The site on this SsgA family sporulation/cell division regulator poses a mixed chemical problem. Its strands carry hydrophobic side chains and exposed backbone groups, while the adjoining loops carry acidic residues. A binder, here a nanobody, has to cover nonpolar surface while compensating for the water it strips from polar groups. Every structure and effect on binding below is a presumably reasonable guess by a structure prediction model, and none is measured.

Target sequence: MHSTVQGHVVMNLVVSNELSFRIVVDLEYDPSDPYAVRFTFHLPGDAPVTWVFARELLLDGISRPTGEGDVHIHPVGGEELSDVCIVLHSPEGDALLRASAPPLIAFLTRADRLVPMGEELTGGELEAELADILKGCENAG

Starting nanobody: QLQLVESGGGLVQAGGSMRLSCAASRNIGYMYVGWHRQAPGKQRELVAKIRGDKIDYADSVKGRFTISRDNTKNTVYLQMNSLKVEDTAVYYCAARNPLSGKKYWGQGTQVTVSS

Predicted structure:
């Protein structure tokens, strides 16, 4: 199974306390890069922008403040924590996004069904090792 | 594509004031915006920028220049007061996509401060 998991969410790009912009974000999980998720941000009048970061960071960030490198994620939305805030750091400034948590959780659930958390390395390496073993057995003829 | 067009430059006496405008061809409200300048024979330098709620100025213009923006008109302004001969330069409007880092430049407008 080499299918990808794809999702679509609308996020708010928060520019200031009084100004935000709704943007479409495509989500993708590809088992060939099993530790990562890809977010592609669609901006009016600009080329789409892709950020790649750890799947685990996204999962943890929905529940508690979590950061690795240029990506920091934390829950917001009062006591229900129904939203997440995603901060993307760059040398020339930060981008702040706010998203509803349920679509992200659904995306992660689908990704987990494809490649369970904690099993990212064993699936692909095991298949390659099995193929090598079988080739070795065939060469005995 | 984004076009940025500066206007309002020209000749002004030292001690005078001038207001530059930068019109964008589309919505730039999500972008970081700023003004840079380049004097003859010198490198382009930052004058002022707006990043969301944060505004930064070069030390040489603090207290004399004010950057602002009007997102309903997709326009960025630079109010320049107490102008000095050293402020003579071509002034460039800039906008930067905060997600990609891509930067767009205007063609520039000449400001000449006479003594």

Numbering is sequential along each chain and follows no antibody scheme. Each design is made from, and compared with, the best one so far, called the reference. The starting nanobody is the first reference.

## Design 1: Y30L

Y30L, in CDR1, leaves predicted affinity about the same. The tyrosine lies against target L13, F21 and L43 and hydrogen-bonds to target D46, whereas leucine keeps only the F21 contact. Binder L99 meanwhile trades target V49 for L13, which may partly compensate. The change is not kept.

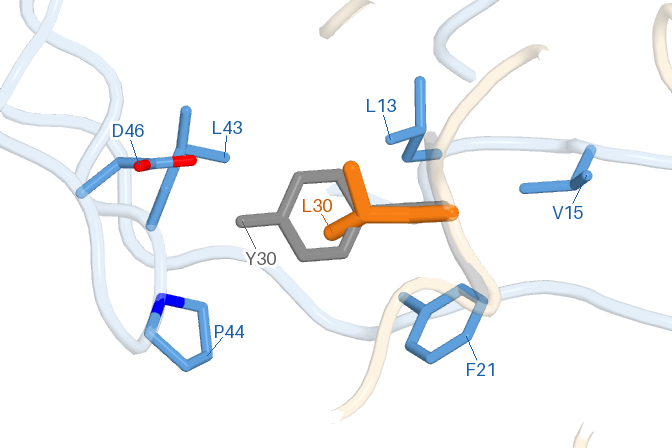
Y30L, with the old side chain in gray, the new one in orange, and target residues including L13, F21, L43 and D46 in blue. These views use one predicted model apiece and draw its polar contacts as dashes; the description keeps to bonds found in a majority of the models.

## Design 2: K103R

With K103R in CDR3, the design performs on a par with the reference in silico. Lysine has no steady partner here, and arginine forms a salt bridge with target E92. The added ion pair brings no evident benefit, so lysine stays.

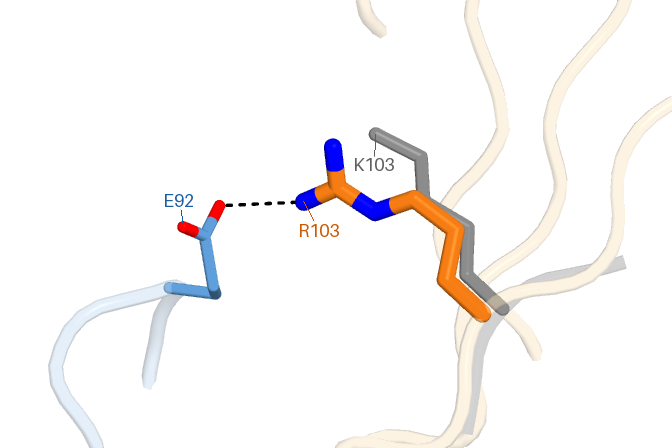
K103R beside target E92.

## Design 3: Y32A

The CDR1 change Y32A makes binding about as likely as before, by the model. Alanine gives up the tyrosine's contact with target G93 and its hydrogen bond to the target D94 backbone. Binder D53 also loses its bond to the target N17 backbone. These interactions seem dispensable here, but the reference is retained.

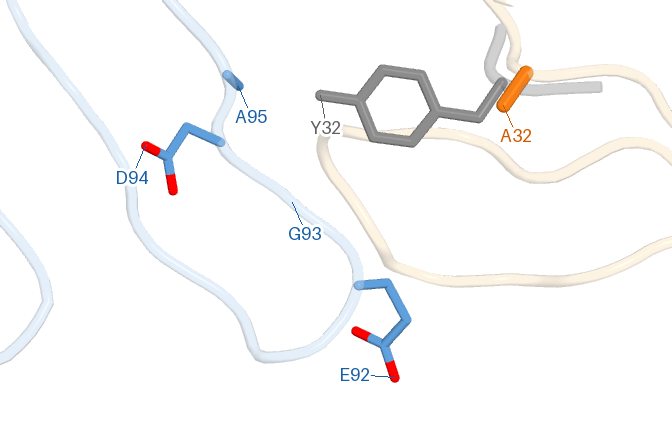
Y32A beside target E92, G93, D94 and A95.

## Design 4: Y32G and S100V

Predicted affinity falls when Y32G in CDR1 is paired with S100V in CDR3. In the reference, Y32 meets target G93 and D94, and S100 rests on target V49. The variant cannot be placed reliably, so its contacts offer no explanation. Glycine may loosen CDR1, or branched valine may crowd CDR3.

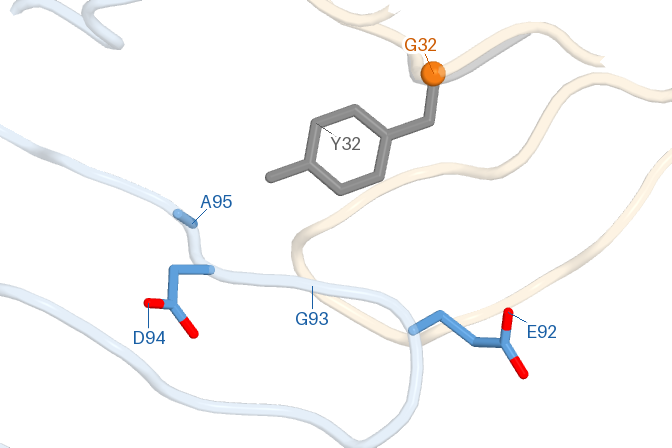
Y32G with target E92, G93, D94 and A95.

## Design 5: R96L and Y104T

Together, the CDR3 changes R96L and Y104T outperform the reference in silico. Leucine still touches target E92 without the arginine's salt bridge, and threonine drops the tyrosine's hydrogen bond to target D46. Elsewhere, binder R51 gains a hydrogen bond to the target V14 backbone and binder P98 settles on target A95, while binder D53 eases away from target S16 and N17.

Smaller side chains may let the loops seat better, though neither change can be credited alone. Both are carried forward in the new reference.

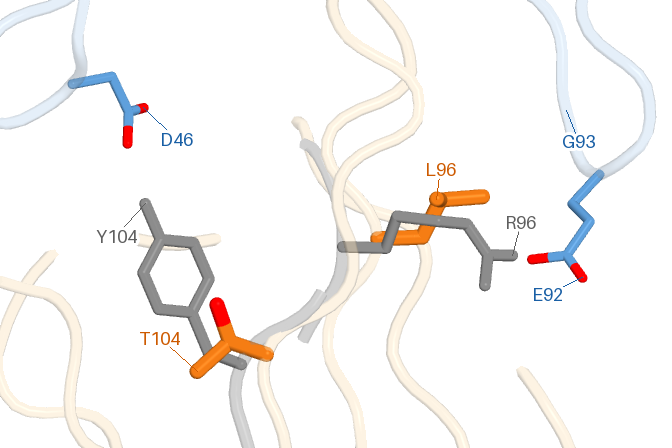
R96L and Y104T with target D46, E92 and G93.

## Design 6: K103R

On the new background, K103R has no appreciable effect on predicted affinity. Lysine now forms a salt bridge with target E92 itself, and arginine merely reproduces it. Binder R51 loses its bond to target V14 at no apparent cost. Lysine is retained.

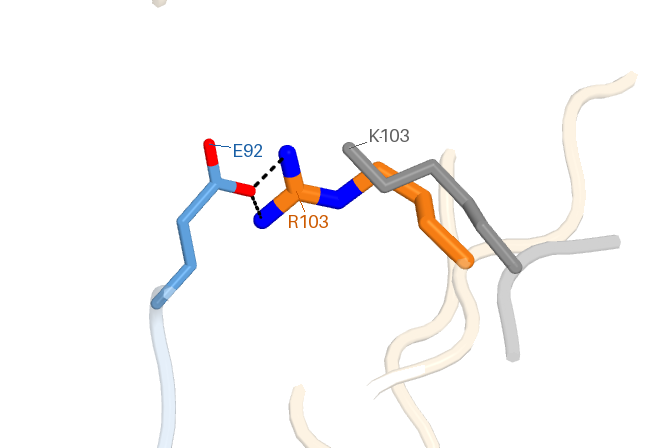
K103R and target E92.

## Design 7: D53T

D53T, in CDR2, is less likely to bind, by the model. Aspartate only grazes target S16, whereas threonine presses against it, and the bond from binder R51 to target V14 disappears. Design 6 tolerates that same loss, so the contacts do not clearly explain the decline.

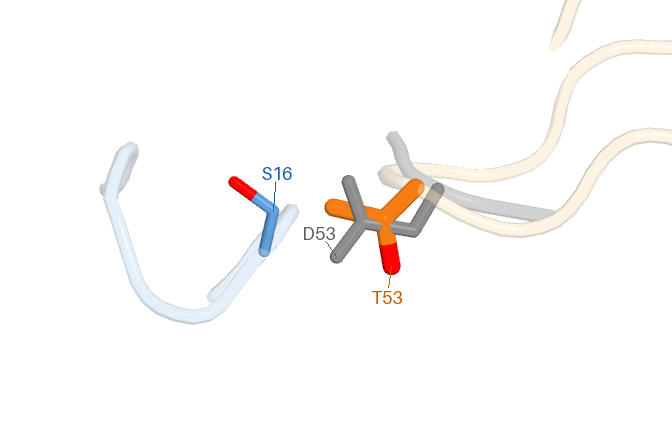
D53T next to target S16.

## Design 8: R26L and Y30R

Combining R26L and Y30R in CDR1 makes predicted affinity fall steeply. In the reference, R26 hydrogen-bonds to the target G45 backbone and pairs with target D46, while Y30 covers target L13, F21 and L43. No dependable arrangement emerges for the variant. Removing a salt bridge and putting a charge on hydrophobic surface are both plausible causes.

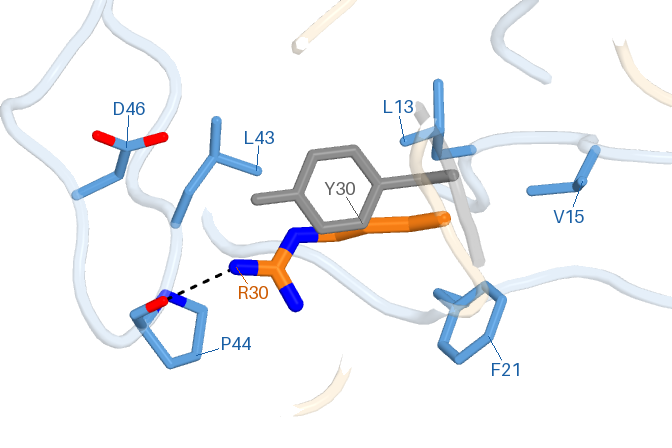
Y30R among target residues including L13, F21, L43 and D46.

## Design 9: L99V and K103H

The CDR3 pair L99V and K103H roughly matches the reference in silico. Valine keeps the leucine's contacts with target F41, L43 and V49 and its backbone hydrogen bond to target W51, exchanging target A95 for L13. Histidine replaces the salt bridge to target E92 with a hydrogen bond and close contact. Both roles appear preserved, and neither change is adopted.

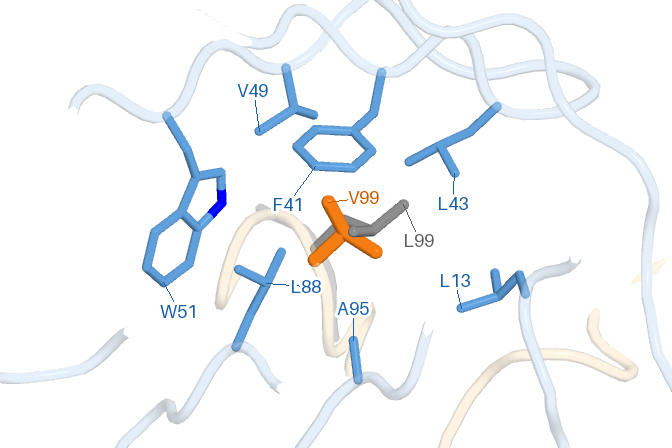
L99V among target residues including L13, F41, L43, V49 and W51.

## Design 10: G52Y and S100I

With G52Y in CDR2 and S100I in CDR3, the nanobody is far less likely to bind, by the model. The original glycine just brushes target V15 and S16, and the serine sits against target V49. Added bulk at either position could obstruct the approach, but the variant's placement is too uncertain to tell.

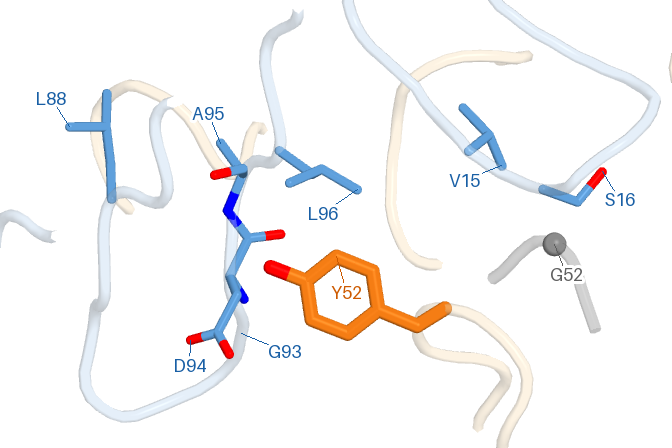
G52Y laid onto the earlier design's pose, near target residues including V15, S16 and D94.

## Design 11: G52Y

G52Y alone underperforms in silico. Tyrosine makes the contact with target V15 that glycine scarcely does, while binder R51 loses its bond to target V14, suggesting that the ring disturbs CDR2. The decline is milder than in design 10, which implies that S100I adds harm in that pairing.

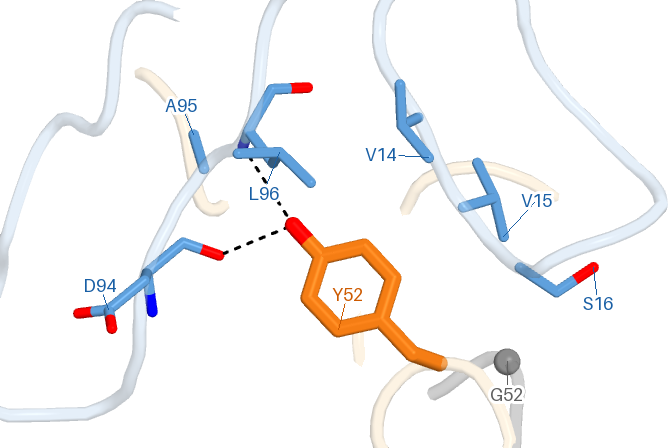
G52Y between target V14 to S16 and D94 to L96.

## Design 12: Y30F and L96R

Predicted affinity falls with Y30F in CDR1 and the reversion L96R in CDR3. Phenylalanine keeps the tyrosine's hydrophobic contacts but cannot hydrogen-bond to target D46. Arginine regains the salt bridge with target E92 and adds hydrogen bonds to target S90 and the E92 backbone.

Because design 1 tolerates losing the bond to target D46, suspicion leans toward the arginine, whose contacts may not repay its desolvation. Neither change is tested alone, however.

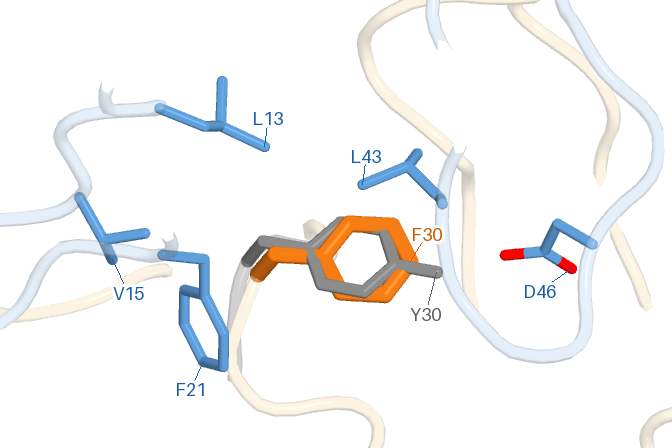
Y30F with target L13, V15, F21, L43 and D46.

## Design 13: R26E

Reversing a CDR1 charge with R26E makes binding less likely, by the model. Glutamate still touches target G45 but loses both the hydrogen bond to its backbone and the salt bridge with target D46. Binder Y30 also lets go of that aspartate. Repulsion between neighboring carboxylates is a reasonable explanation.

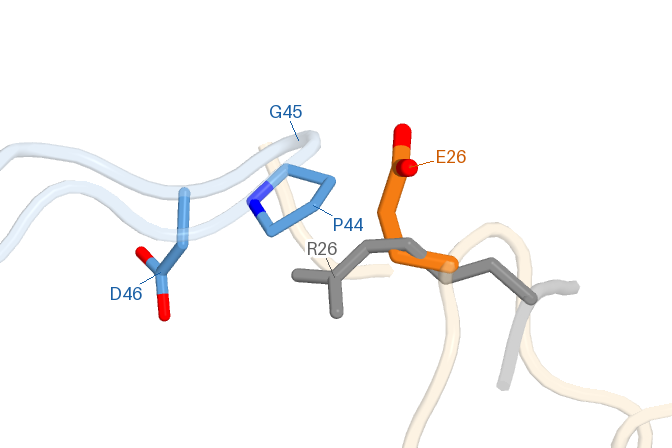
R26E beside target P44, G45 and D46.

## Design 14: M31F

M31F, in CDR1, underperforms the reference in silico. Both side chains only skim target D46, so direct contacts do not account for the result. Binder D53 returns to target S16 and N17 as binder R51 releases target V14, hinting that the rigid ring shifts how the loops sit.

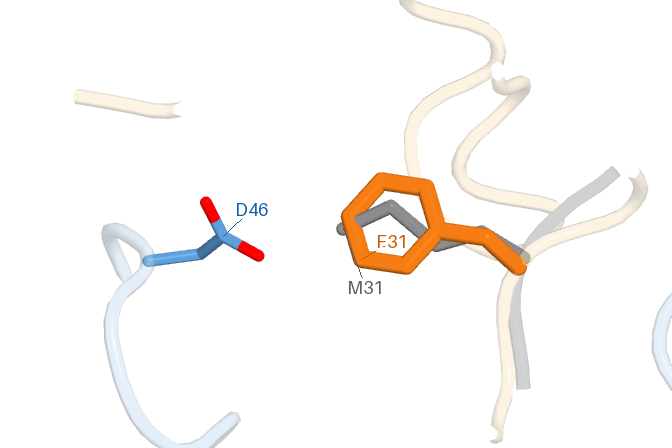
M31F near target D46.

## Design 15: G52E and L99F

G52E in CDR2 with L99F in CDR3 brings a large fall in predicted affinity. In the reference, G52 lies near target V15 and S16, and L99 nestles among target F41, L43, V49 and A95. The model finds no convincing complex for the variant. Glutamate may fit poorly beside the strand, or phenylalanine may overfill the hydrophobic patch.

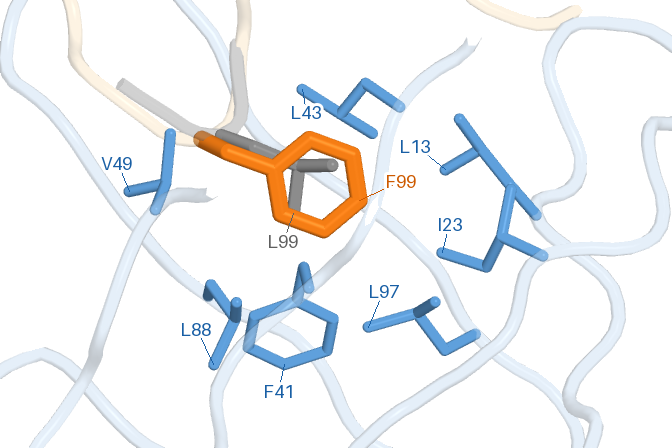
L99F among target residues including L13, F41, L43 and V49.

## Design 16: G52I

By the model, G52I in CDR2 is less likely to bind. Isoleucine leans on target V15, which glycine hardly reaches. Binder D53 gains a hydrogen bond to target N17, and binder R51 loses its bond to target V14. The difficulty at this position apparently extends beyond aromatic rings.

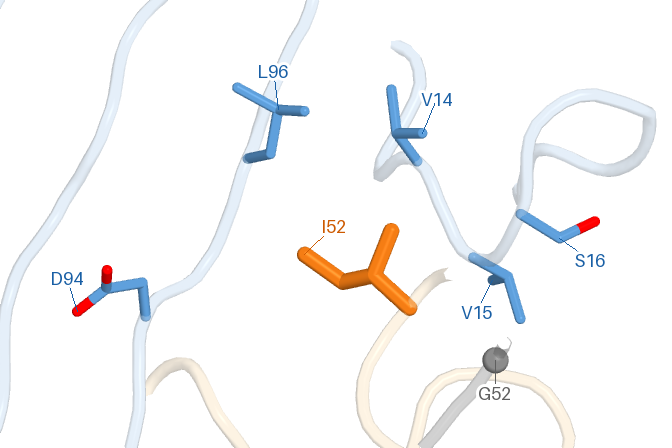
G52I with target V14, V15, S16, D94 and L96.

## Design 17: G52F

G52F underperforms by a wide margin in silico. The ring contacts target V14, V15 and L96, much more than glycine does, and binder R51 again loses its bond to target V14. The results at position 52 suggest that CDR2 needs the small size or backbone freedom of glycine. The contacts do not show why phenylalanine fares worse than tyrosine.

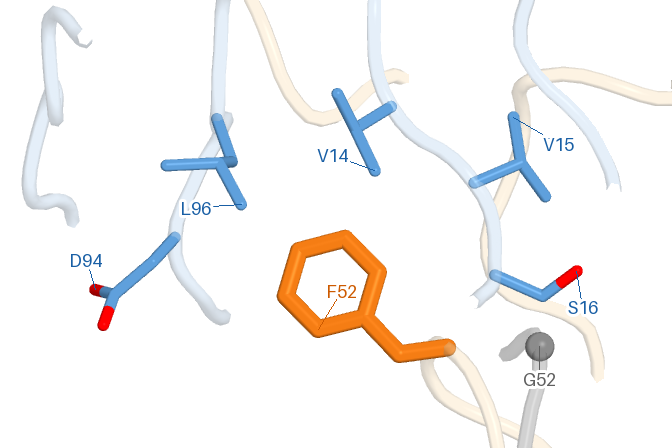
G52F with target V14, V15, S16, D94 and L96.

## Design 18: R51Y

With R51Y in CDR2, predicted affinity rises sharply. Arginine hydrogen-bonds to the backbones of target V14 and D94, whereas tyrosine rests against target V15. An aromatic ring probably suits this nonpolar side chain better and avoids the cost of partly burying a flexible, charged group. The change is kept.

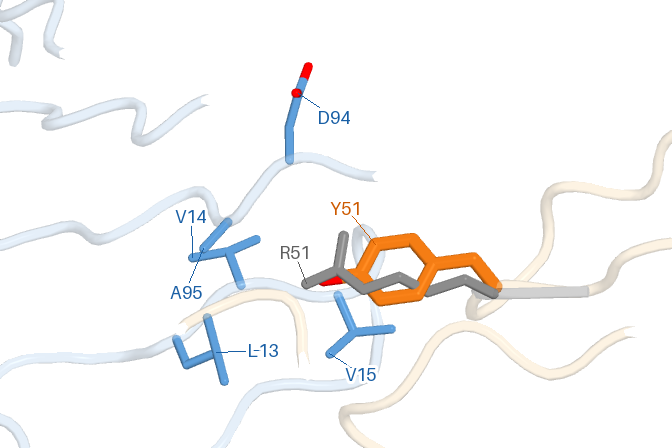
R51Y with target L13, V14, V15, D94 and A95.

## The final design and what the target wants

Design 18, carrying R51Y, R96L and Y104T, is the best overall. It far outperforms the starting nanobody in silico, and its interface is predicted with confidence.

Final sequence: QLQLVESGGGLVQAGGSMRLSCAASRNIGYMYVGWHRQAPGKQRELVAKIYGDKIDYADSVKGRFTISRDNTKNTVYLQMNSLKVEDTAVYYCAALNPLSGKKTWGQGTQVTVSS

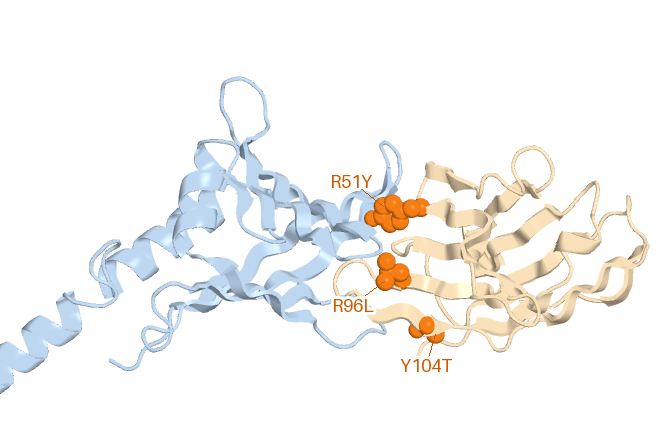
The final complex, with the target in pale blue, the binder in pale orange and the side chains that differ from the start as orange spheres.

The predictions favor nonpolar cover for the target's strands. Binder Y51 on target V15 gives the clearest single gain. Binder Y30 covers target L13, F21 and L43, and binder L99 meets target F41, L43, V49 and A95. Leucine at 30 and valine at 99 are tolerated where tested, and the ring at 32 appears optional.

At the acidic loops, the predictions favor arginine at binder position 26 opposite target D46, which also accepts hydrogen bonds from binder Y30 and N97. Near target E92, binder position 103 can be lysine, arginine or histidine, and binder L96 with T104 is preferred to the original pair despite making fewer polar contacts.

The model also favors keeping binder G52, D53, M31 and probably the small S100. The main things to avoid are bulk at 52, a negative charge at 26, and the assumption that extra contacts alone will raise predicted affinity.